# Design review: a minibinder for a bacterial GNAT family protein

The starting design is a helical minibinder of 68 residues, modelled with its third and fourth helices against a bacterial GNAT family protein. None of the binders here has been made or assayed, so every structure and every effect on binding is a prediction.

Target sequence: MPASIVPSLPDTLPARLRPLRTDDAAAWSRYLSLPGVIEHTSWGDISEHALRQQIARYMPGGPDQRWALADAEDGLIGTIGLNGIDLLHRCAELAYDLDPHWQGQGLATHAARAVLDWGHAVRRLVRIQATVLDSNARSIAVLERLGMQREGLLHAYRHVRGHPRNFWLFAHLEGAVTPRPLKHNCDR

Starting design: MDYEKVYLMLNEEQQKEFIKLMEKEEELDKKYGITLEEIFKNPGEFDDIPEEVYDYRDEQMEWFSLNV

Modelled complex:
Amino acid sequence: MPASIVPSLPDTLPARLRPLRTDDAAAWSRYLSLPGVIEHTSWGDISEHALRQQIARYMPGGPDQRWALADAEDGLIGTIGLNGIDLLHRCAELAYDLDPHWQGQGLATHAARAVLDWGHAVRRLVRIQATVLDSNARSIAVLERLGMQREGLLHAYRHVRGHPRNFWLFAHLEGAVTPRPLKHNCDR
Amino acid sequence: MDYEKVYLMLNEEQQKEFIKLMEKEEELDKKYGITLEEIFKNPGEFDDIPEEVYDYRDEQMEWFSLNV
Repeated sequence: MPASIVPSLPDTLPARLRPLRTDDAAAWSRYLSLPGVIEHTSWGDISEHALRQQIARYMPGGPDQRWALADAEDGLIGTIGLNGIDLLHRCAELAYDLDPHWQGQGLATHAARAVLDWGHAVRRLVRIQATVLDSNARSIAVLERLGMQREGLLHAYRHVRGHPRNFWLFAHLEGAVTPRPLKHNCDR
Repeated sequence: MDYEKVYLMLNEEQQKEFIKLMEKEEELDKKYGITLEEIFKNPGEFDDIPEEVYDYRDEQMEWFSLNV
């Protein structure tokens, strides 16, 4: 696959992936400000001004890679990407956000599939993980539909609105060497 | 980003395009007396970033996503 190809979505969906642009910040700030959207994020300043500069820091080949999810009018309706890309250990963490008005159409699942495929094929990552608040049924369903392995519950992993909260750890593995399970004598 | 390493991995046409981008960046750095790296080091640090700086950064990000 070409190393520089933007991940793609099926043509049947009402959205596509493209590079972020700094003028996406207005729409991004608008929906991030809606109740519940940033619940599981480390965003501090979600003003249009701050987000515009945040977009300007995303460079292909950098430690954080993020794409716009865009509607038919090329307007931003979500973002998705990989944080903390570590080429030494060949791992990263999947993160995404979606305008609540666009939920329920499989967009997050299809976008995440495309980014996982890109991360494994283009960036040669072995492990792409995700952490999700244990009560976040919507995100858990997305990760399960992606076929990600639930690896465990991370107790008190992150503070959410002043309180430590538990998160599920999921991972998607490509090319990892996994030891074969030993056979138990009682199984014979 | 290691620009020398990136440049050496590019084909001849991409090398010409990469040089044009670097020349544009150098012109902006000289015009405003500060590098883009320093401008965007801490999001929200500067209030009056000129639109042409954002326009160039968008061009640069798009070019890199297609070629690097």

From helix 3, binder F40 and P43 rest on the target helix that carries Q53, A56 and R57. Along helix 4, binder E51 pairs with target R52, binder Y54 and D58 meet target T22, and binder R57, Q60, M61 and F64 cover the target stretch from I55 to P60. Binder S65 and L66 reach the target's loops at P19 and S4. Both chains have an arginine at position 57.

Each round makes one change to the working design, meaning the best so far, and is judged against it.

## Round 1: L66M

Binder L66, near the end of helix 4, hydrogen-bonds through its backbone to target S4. Methionine here is computed to be neutral, and the leucine stays. M66 only grazes S4, which suggests that little depends on that bond.

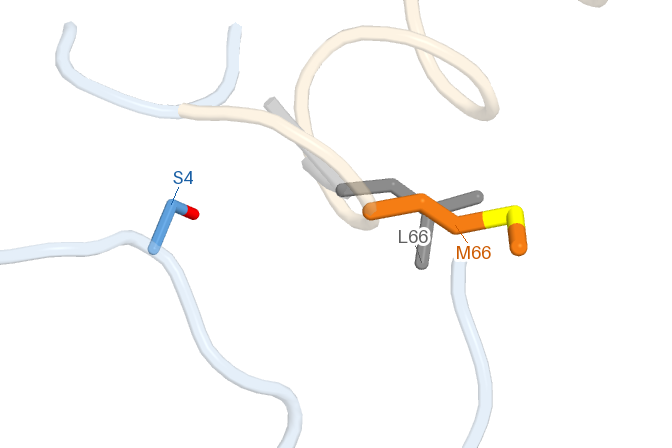
L66M beside target S4, with the old side chain in gray, the new one in orange and target residues in blue. These views use one predicted model apiece and draw its polar contacts as dashes; the text goes by what most predictions agree on, which may be fewer bonds.

## Round 2: K41E

In helix 3, binder K41 makes glancing contact with target R57. The computed effect of reversing its charge is negligible, so K41 remains. Glutamate could in principle pair with the arginine, but E41 finds no lasting partner, and binder F40 and P43 lose some packing on the target helix.

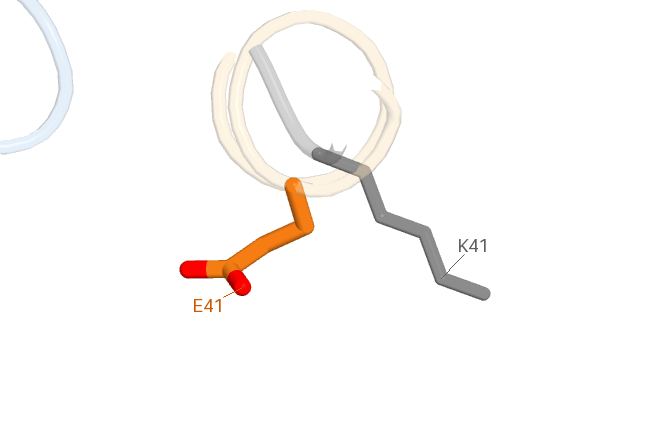
K41E, with no target residue near enough to draw.

## Round 3: E45Y

Binder E45, at the end of helix 3, brushes target Q53. A tyrosine is computed to be unfavorable and is dropped. Y45 makes no steady contact, while nearby interactions rearrange: the backbone bond to target Q53, for example, passes from binder G44 to P43. With both gains and losses, the contacts point to no single cause.

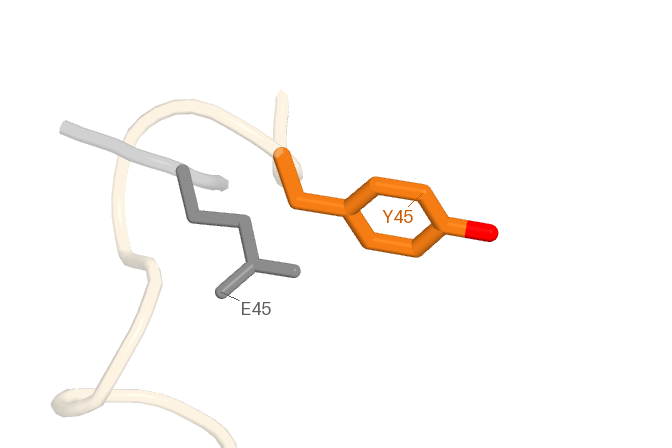
E45Y, with the old binder laid onto the new pose and no target residue close enough to show.

## Round 4: V68I

The binder's terminal residue, V68, lightly touches target A3 and S4. Isoleucine is computed to make no real difference and is not adopted. I68 does hydrogen-bond to S4 through its backbone, but bonds at a chain end, which often frays, may be worth little.

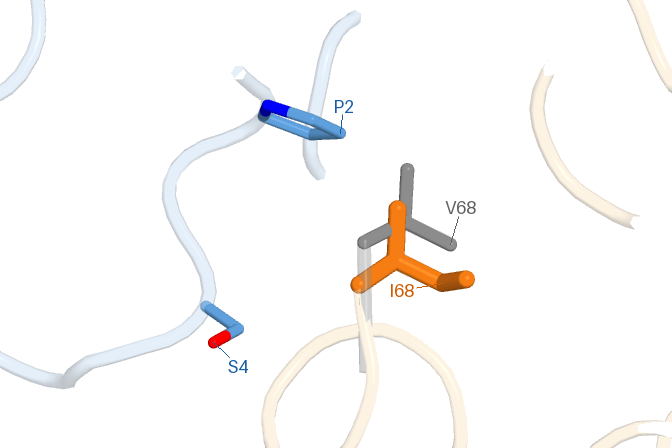
V68I with target P2 and S4.

## Round 5: G44Q

Binder G44 in helix 3 makes a backbone hydrogen bond to target Q53. The change to glutamine is computed to be neutral, leaving the working design as it is. Q44 only skims target Q53 and R57. Binder F40 loses contacts, but P43 picks up a bond to target Q53 and Y54 reaches target A56, so the effects may cancel.

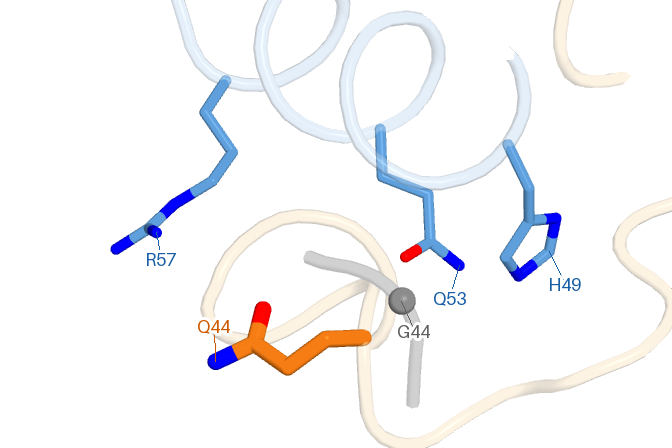
G44Q with target H49, Q53 and R57.

## Round 6: S65D

Late in helix 4, binder S65 sits against target P19. Aspartate is computed to be unfavorable, and the serine is retained. The variant cannot be placed on the target with confidence, so any reason is tentative: a carboxylate may be costly to strip of water beside a nonpolar proline ring.

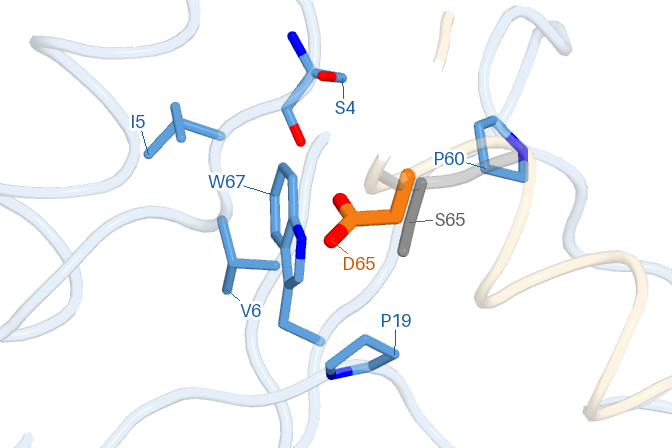
S65D laid onto the earlier design's pose, with target S4, I5, V6, P19, P60 and W67.

## Round 7: E51R

Binder E51 in helix 4 forms a salt bridge with target R52. Swapping it for arginine is computed to be neutral, and E51 stays. R51 bridges to target D23 instead, while lying close to the like charge of R52. The new pairing plausibly makes up for the lost one and for the repulsion.

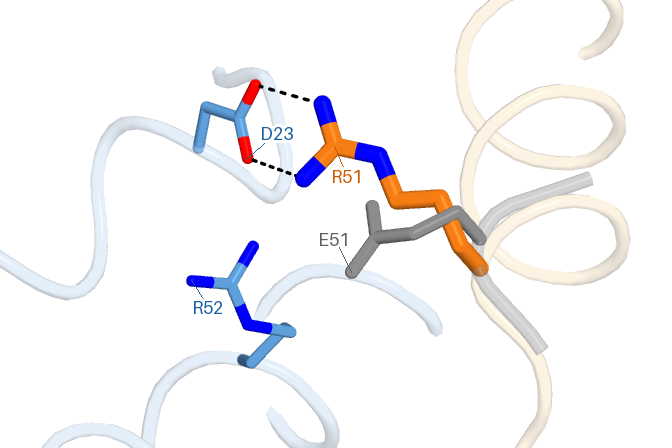
E51R with target D23 and R52.

## Round 8: N67S

At the end of helix 4, binder N67 has only a marginal contact with target S4. Serine is computed to be unfavorable and is set aside. S67 has no stable partner, and the pose shifts: binder F40 leaves target Q53 and R57 for M59, and binder M1 meets target P60. These exchanges do not clearly explain the decline.

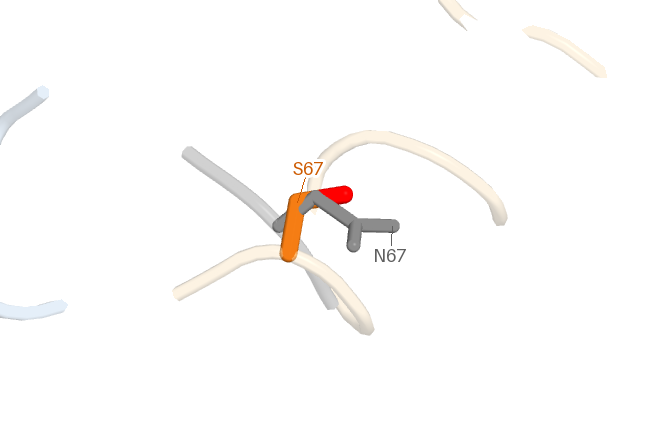
N67S, with the old binder laid onto the new pose and no target residue within drawing range.

## Round 9: F40Y

Binder F40 in helix 3 lies against target Q53 and A56, and its backbone bonds to target R57. Adding a hydroxyl to the ring is computed to be favorable, and F40Y enters the working design.

Y40 rests on target A56 and M59 in a shifted pose. Binder M1, E37 and Y54 gain packing on target P60, M59 and A56 respectively, while binder P43 and G44 give up some contacts. The hydroxyl has no evident bonding partner, so the benefit may come from how the ring and its neighbors settle around A56 and M59.

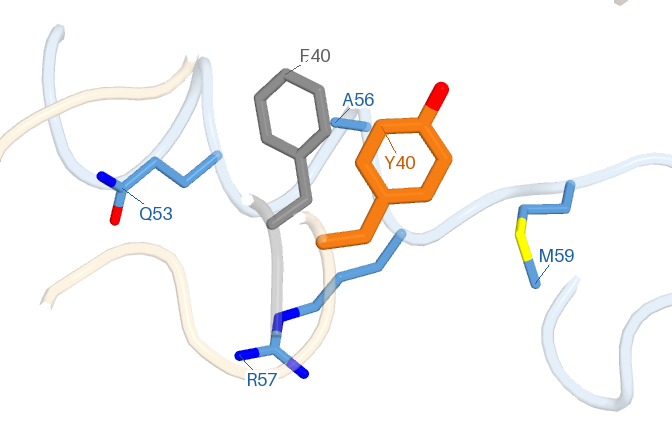
F40Y with target Q53, A56, R57 and M59.

## Round 10: Y54K

Binder Y54 in helix 4 now nestles among target T22, R52 and A56. Lysine is computed to be strongly unfavorable, so the tyrosine stays. No reliable pose emerges for the variant. It probably suffers both from losing a broad ring that spans two target helices and from bringing positive charge near R52.

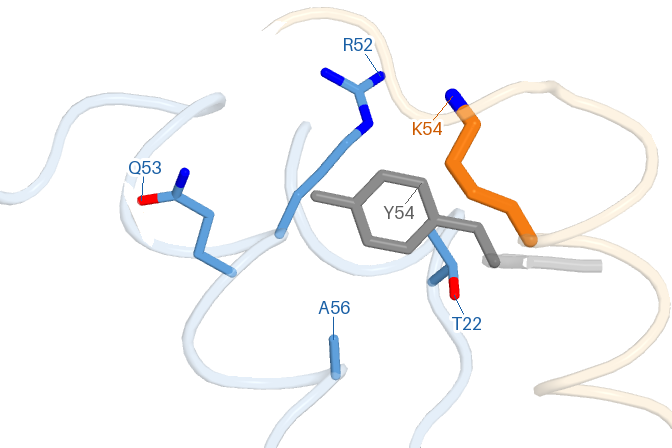
Y54K with target T22, R52, Q53 and A56.

## Round 11: K5L

Binder K5 lies in helix 1 and has no consistent contact with the target. The computed result for leucine is neutral, and the change is not kept. L5 makes no lasting contact either, as expected of a position outside the binding face.

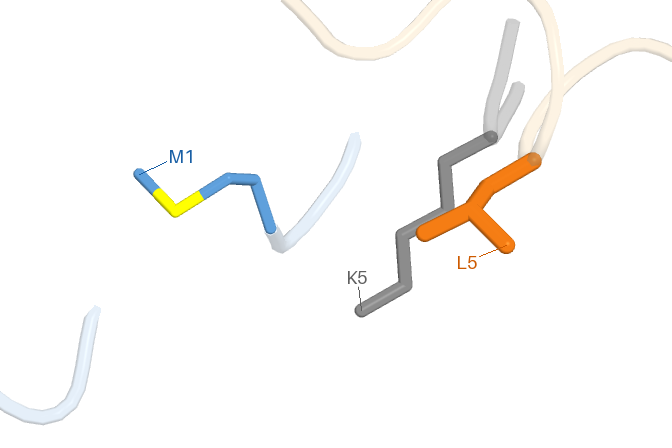
K5L with target M1.

## Round 12: P43A

In helix 3, binder P43 presses against target Q53. Alanine is computed to be favorable and is carried forward with F40Y. A43 keeps the packing and adds a backbone hydrogen bond to Q53, and binder F46 regains its own backbone bond to that residue. Removing proline's rigid ring probably lets this stretch of backbone fit the glutamine better, and alanine also suits a helix.

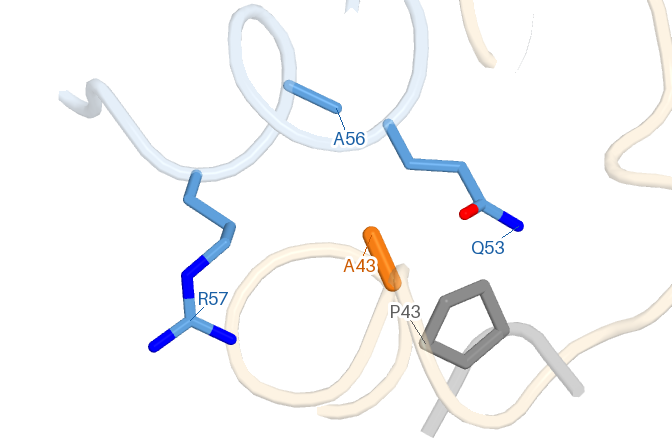
P43A with target Q53, A56 and R57.

## Round 13: N67H

In the working design, binder N67 just reaches target P2 from the end of helix 4. Histidine is computed to be unfavorable, and N67 remains. Like serine before it, H67 holds no steady target contact. Asparagine may help finish the binder's helix, but the contacts themselves offer no explanation.

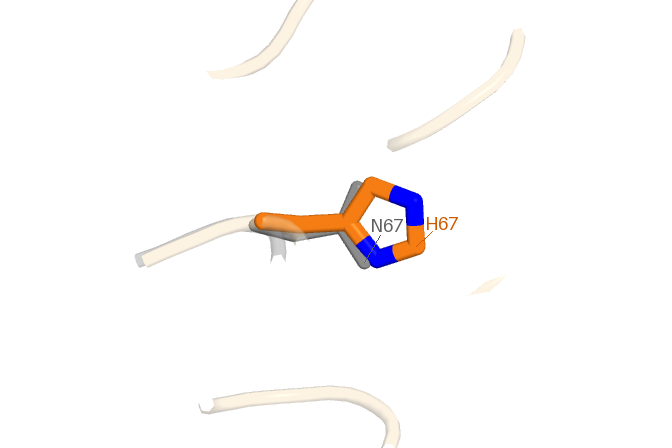
N67H, with no target residue near enough to appear.

## Round 14: Y40M

Binder Y40 covers target A56 and M59 from helix 3. Replacing it with methionine is computed to be highly unfavorable, so Y40 is kept. M40 makes only faint contact with target A56, R57 and M59. Since phenylalanine and tyrosine both pack here, the patch seems to need a flat aromatic ring rather than just a hydrophobic chain.

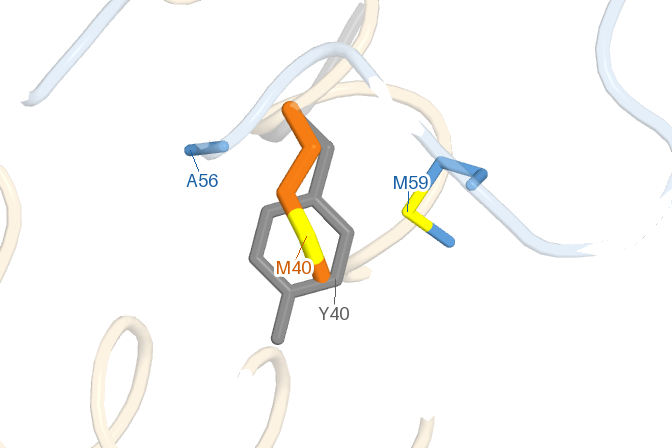
Y40M with target A56 and M59.

## Round 15: R57Y

Binder R57, in the middle of helix 4, now hydrogen-bonds to the backbone of target L20, I55 and Y58 and lies against I55 and A56. The computed effect of tyrosine is strongly unfavorable, and the arginine stays. The variant has no dependable pose. Arginine can donate hydrogen bonds to several backbone carbonyls at once, an arrangement that a single hydroxyl is unlikely to replace.

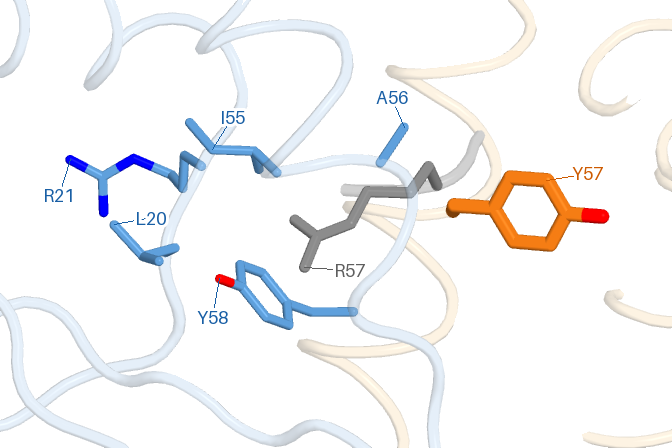
Binder R57Y laid onto the earlier design's pose, with target L20, R21, I55, A56 and Y58.

## Round 16: R57F

The same binder arginine, with its bonds to the backbone of target L20, I55 and Y58, is changed to phenylalanine. This is computed to be unfavorable by a wide margin and is discarded. The binder's placement is again uncertain. Phenylalanine's side chain has no hydrogen-bond donor, and the two aromatic variants together suggest that bulk cannot stand in for arginine's polar network.

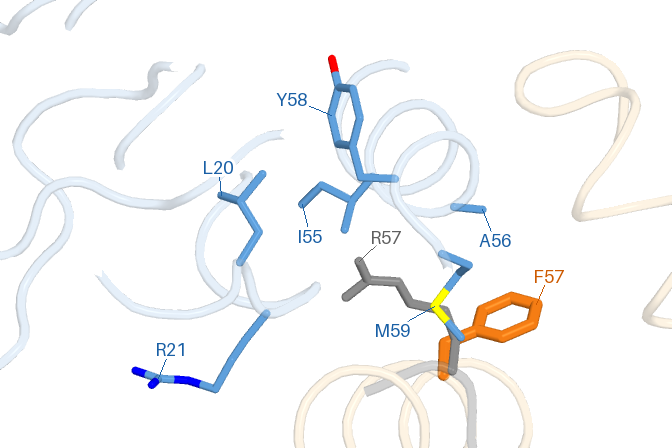
Binder R57F with target L20, R21, I55, A56, Y58 and M59.

## Round 17: E51K

Binder E51 still holds its salt bridge to target R52. Lysine is computed to be very unfavorable, and the glutamate is retained. K51 loses the bridge and finds no steady substitute, whereas arginine reaches target D23 in round 7. That missing compensation may explain the difference, although the two changes are made on different working designs.

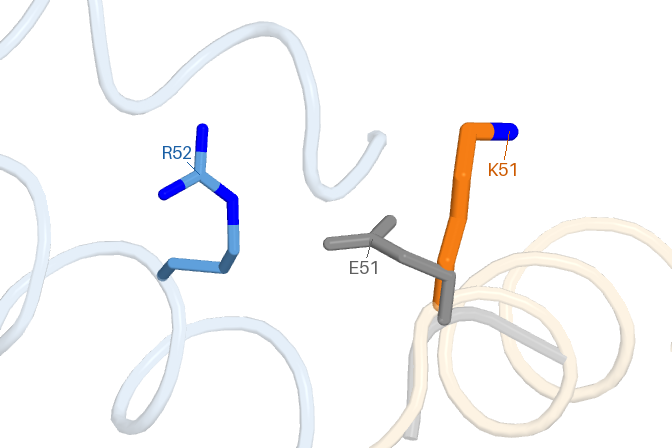
E51K with target R52.

## Round 18: Q60R

Binder Q60 in helix 4 leans on target P60. Arginine is computed to be favorable and joins the working design. R60 rests on the same proline, while binder D47 loses a backbone bond to target H49. The longer side chain may cover the ring better, but the contacts do not account for the gain.

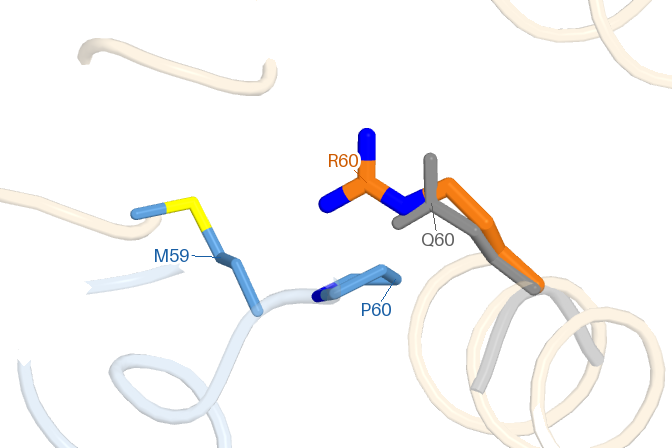
Binder Q60R with target M59 and P60.

## The resulting design: F40Y+P43A+Q60R

The best design overall carries F40Y+P43A+Q60R. It is computed to be far more favorable than the start, and its interface is predicted with confidence.

Final sequence: MDYEKVYLMLNEEQQKEFIKLMEKEEELDKKYGITLEEIYKNAGEFDDIPEEVYDYRDERMEWFSLNV

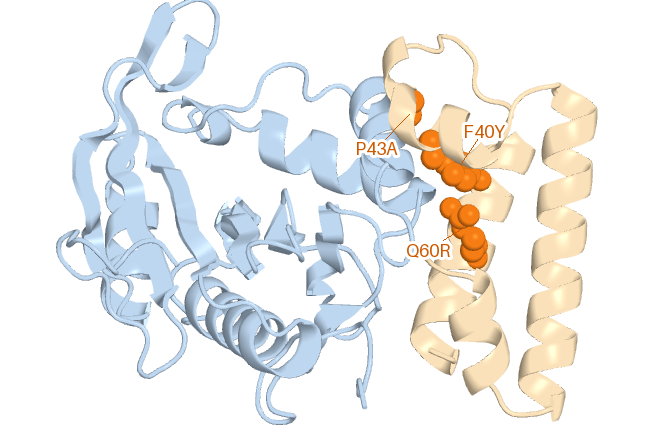
The whole final complex, with the target in pale blue, the binder in pale orange and the side chains changed by F40Y+P43A+Q60R as orange spheres.

## What this target wants from a binder

The predictions favor a helix 4 anchored by three binder residues: an arginine at 57 to bond with the backbone of target L20, I55 and Y58, a tyrosine at 54 to cover target T22, R52 and A56, and a glutamate at 51 to pair with target R52. Arginine is preferred to glutamine at binder position 60, over target P60. Binder D58 against target R21 and T22, and binder M61 and F64 around target P60, complete this modelled face, though no round varies them.

On helix 3, the predictions favor an aromatic ring at binder position 40, with tyrosine on target A56 and M59 the best of those tried. They also prefer alanine to proline at 43, where the binder's backbone can engage target Q53.

The changes to avoid most, by their computed cost, are aromatics at binder position 57, lysine at 54 or 51, and methionine at 40. Aspartate at 65, tyrosine at 45, and serine or histidine at 67 are also disfavored, even though the last two positions hardly meet the target. The changes tried at binder positions 5, 41, 44, 66 and 68 bring no predicted benefit.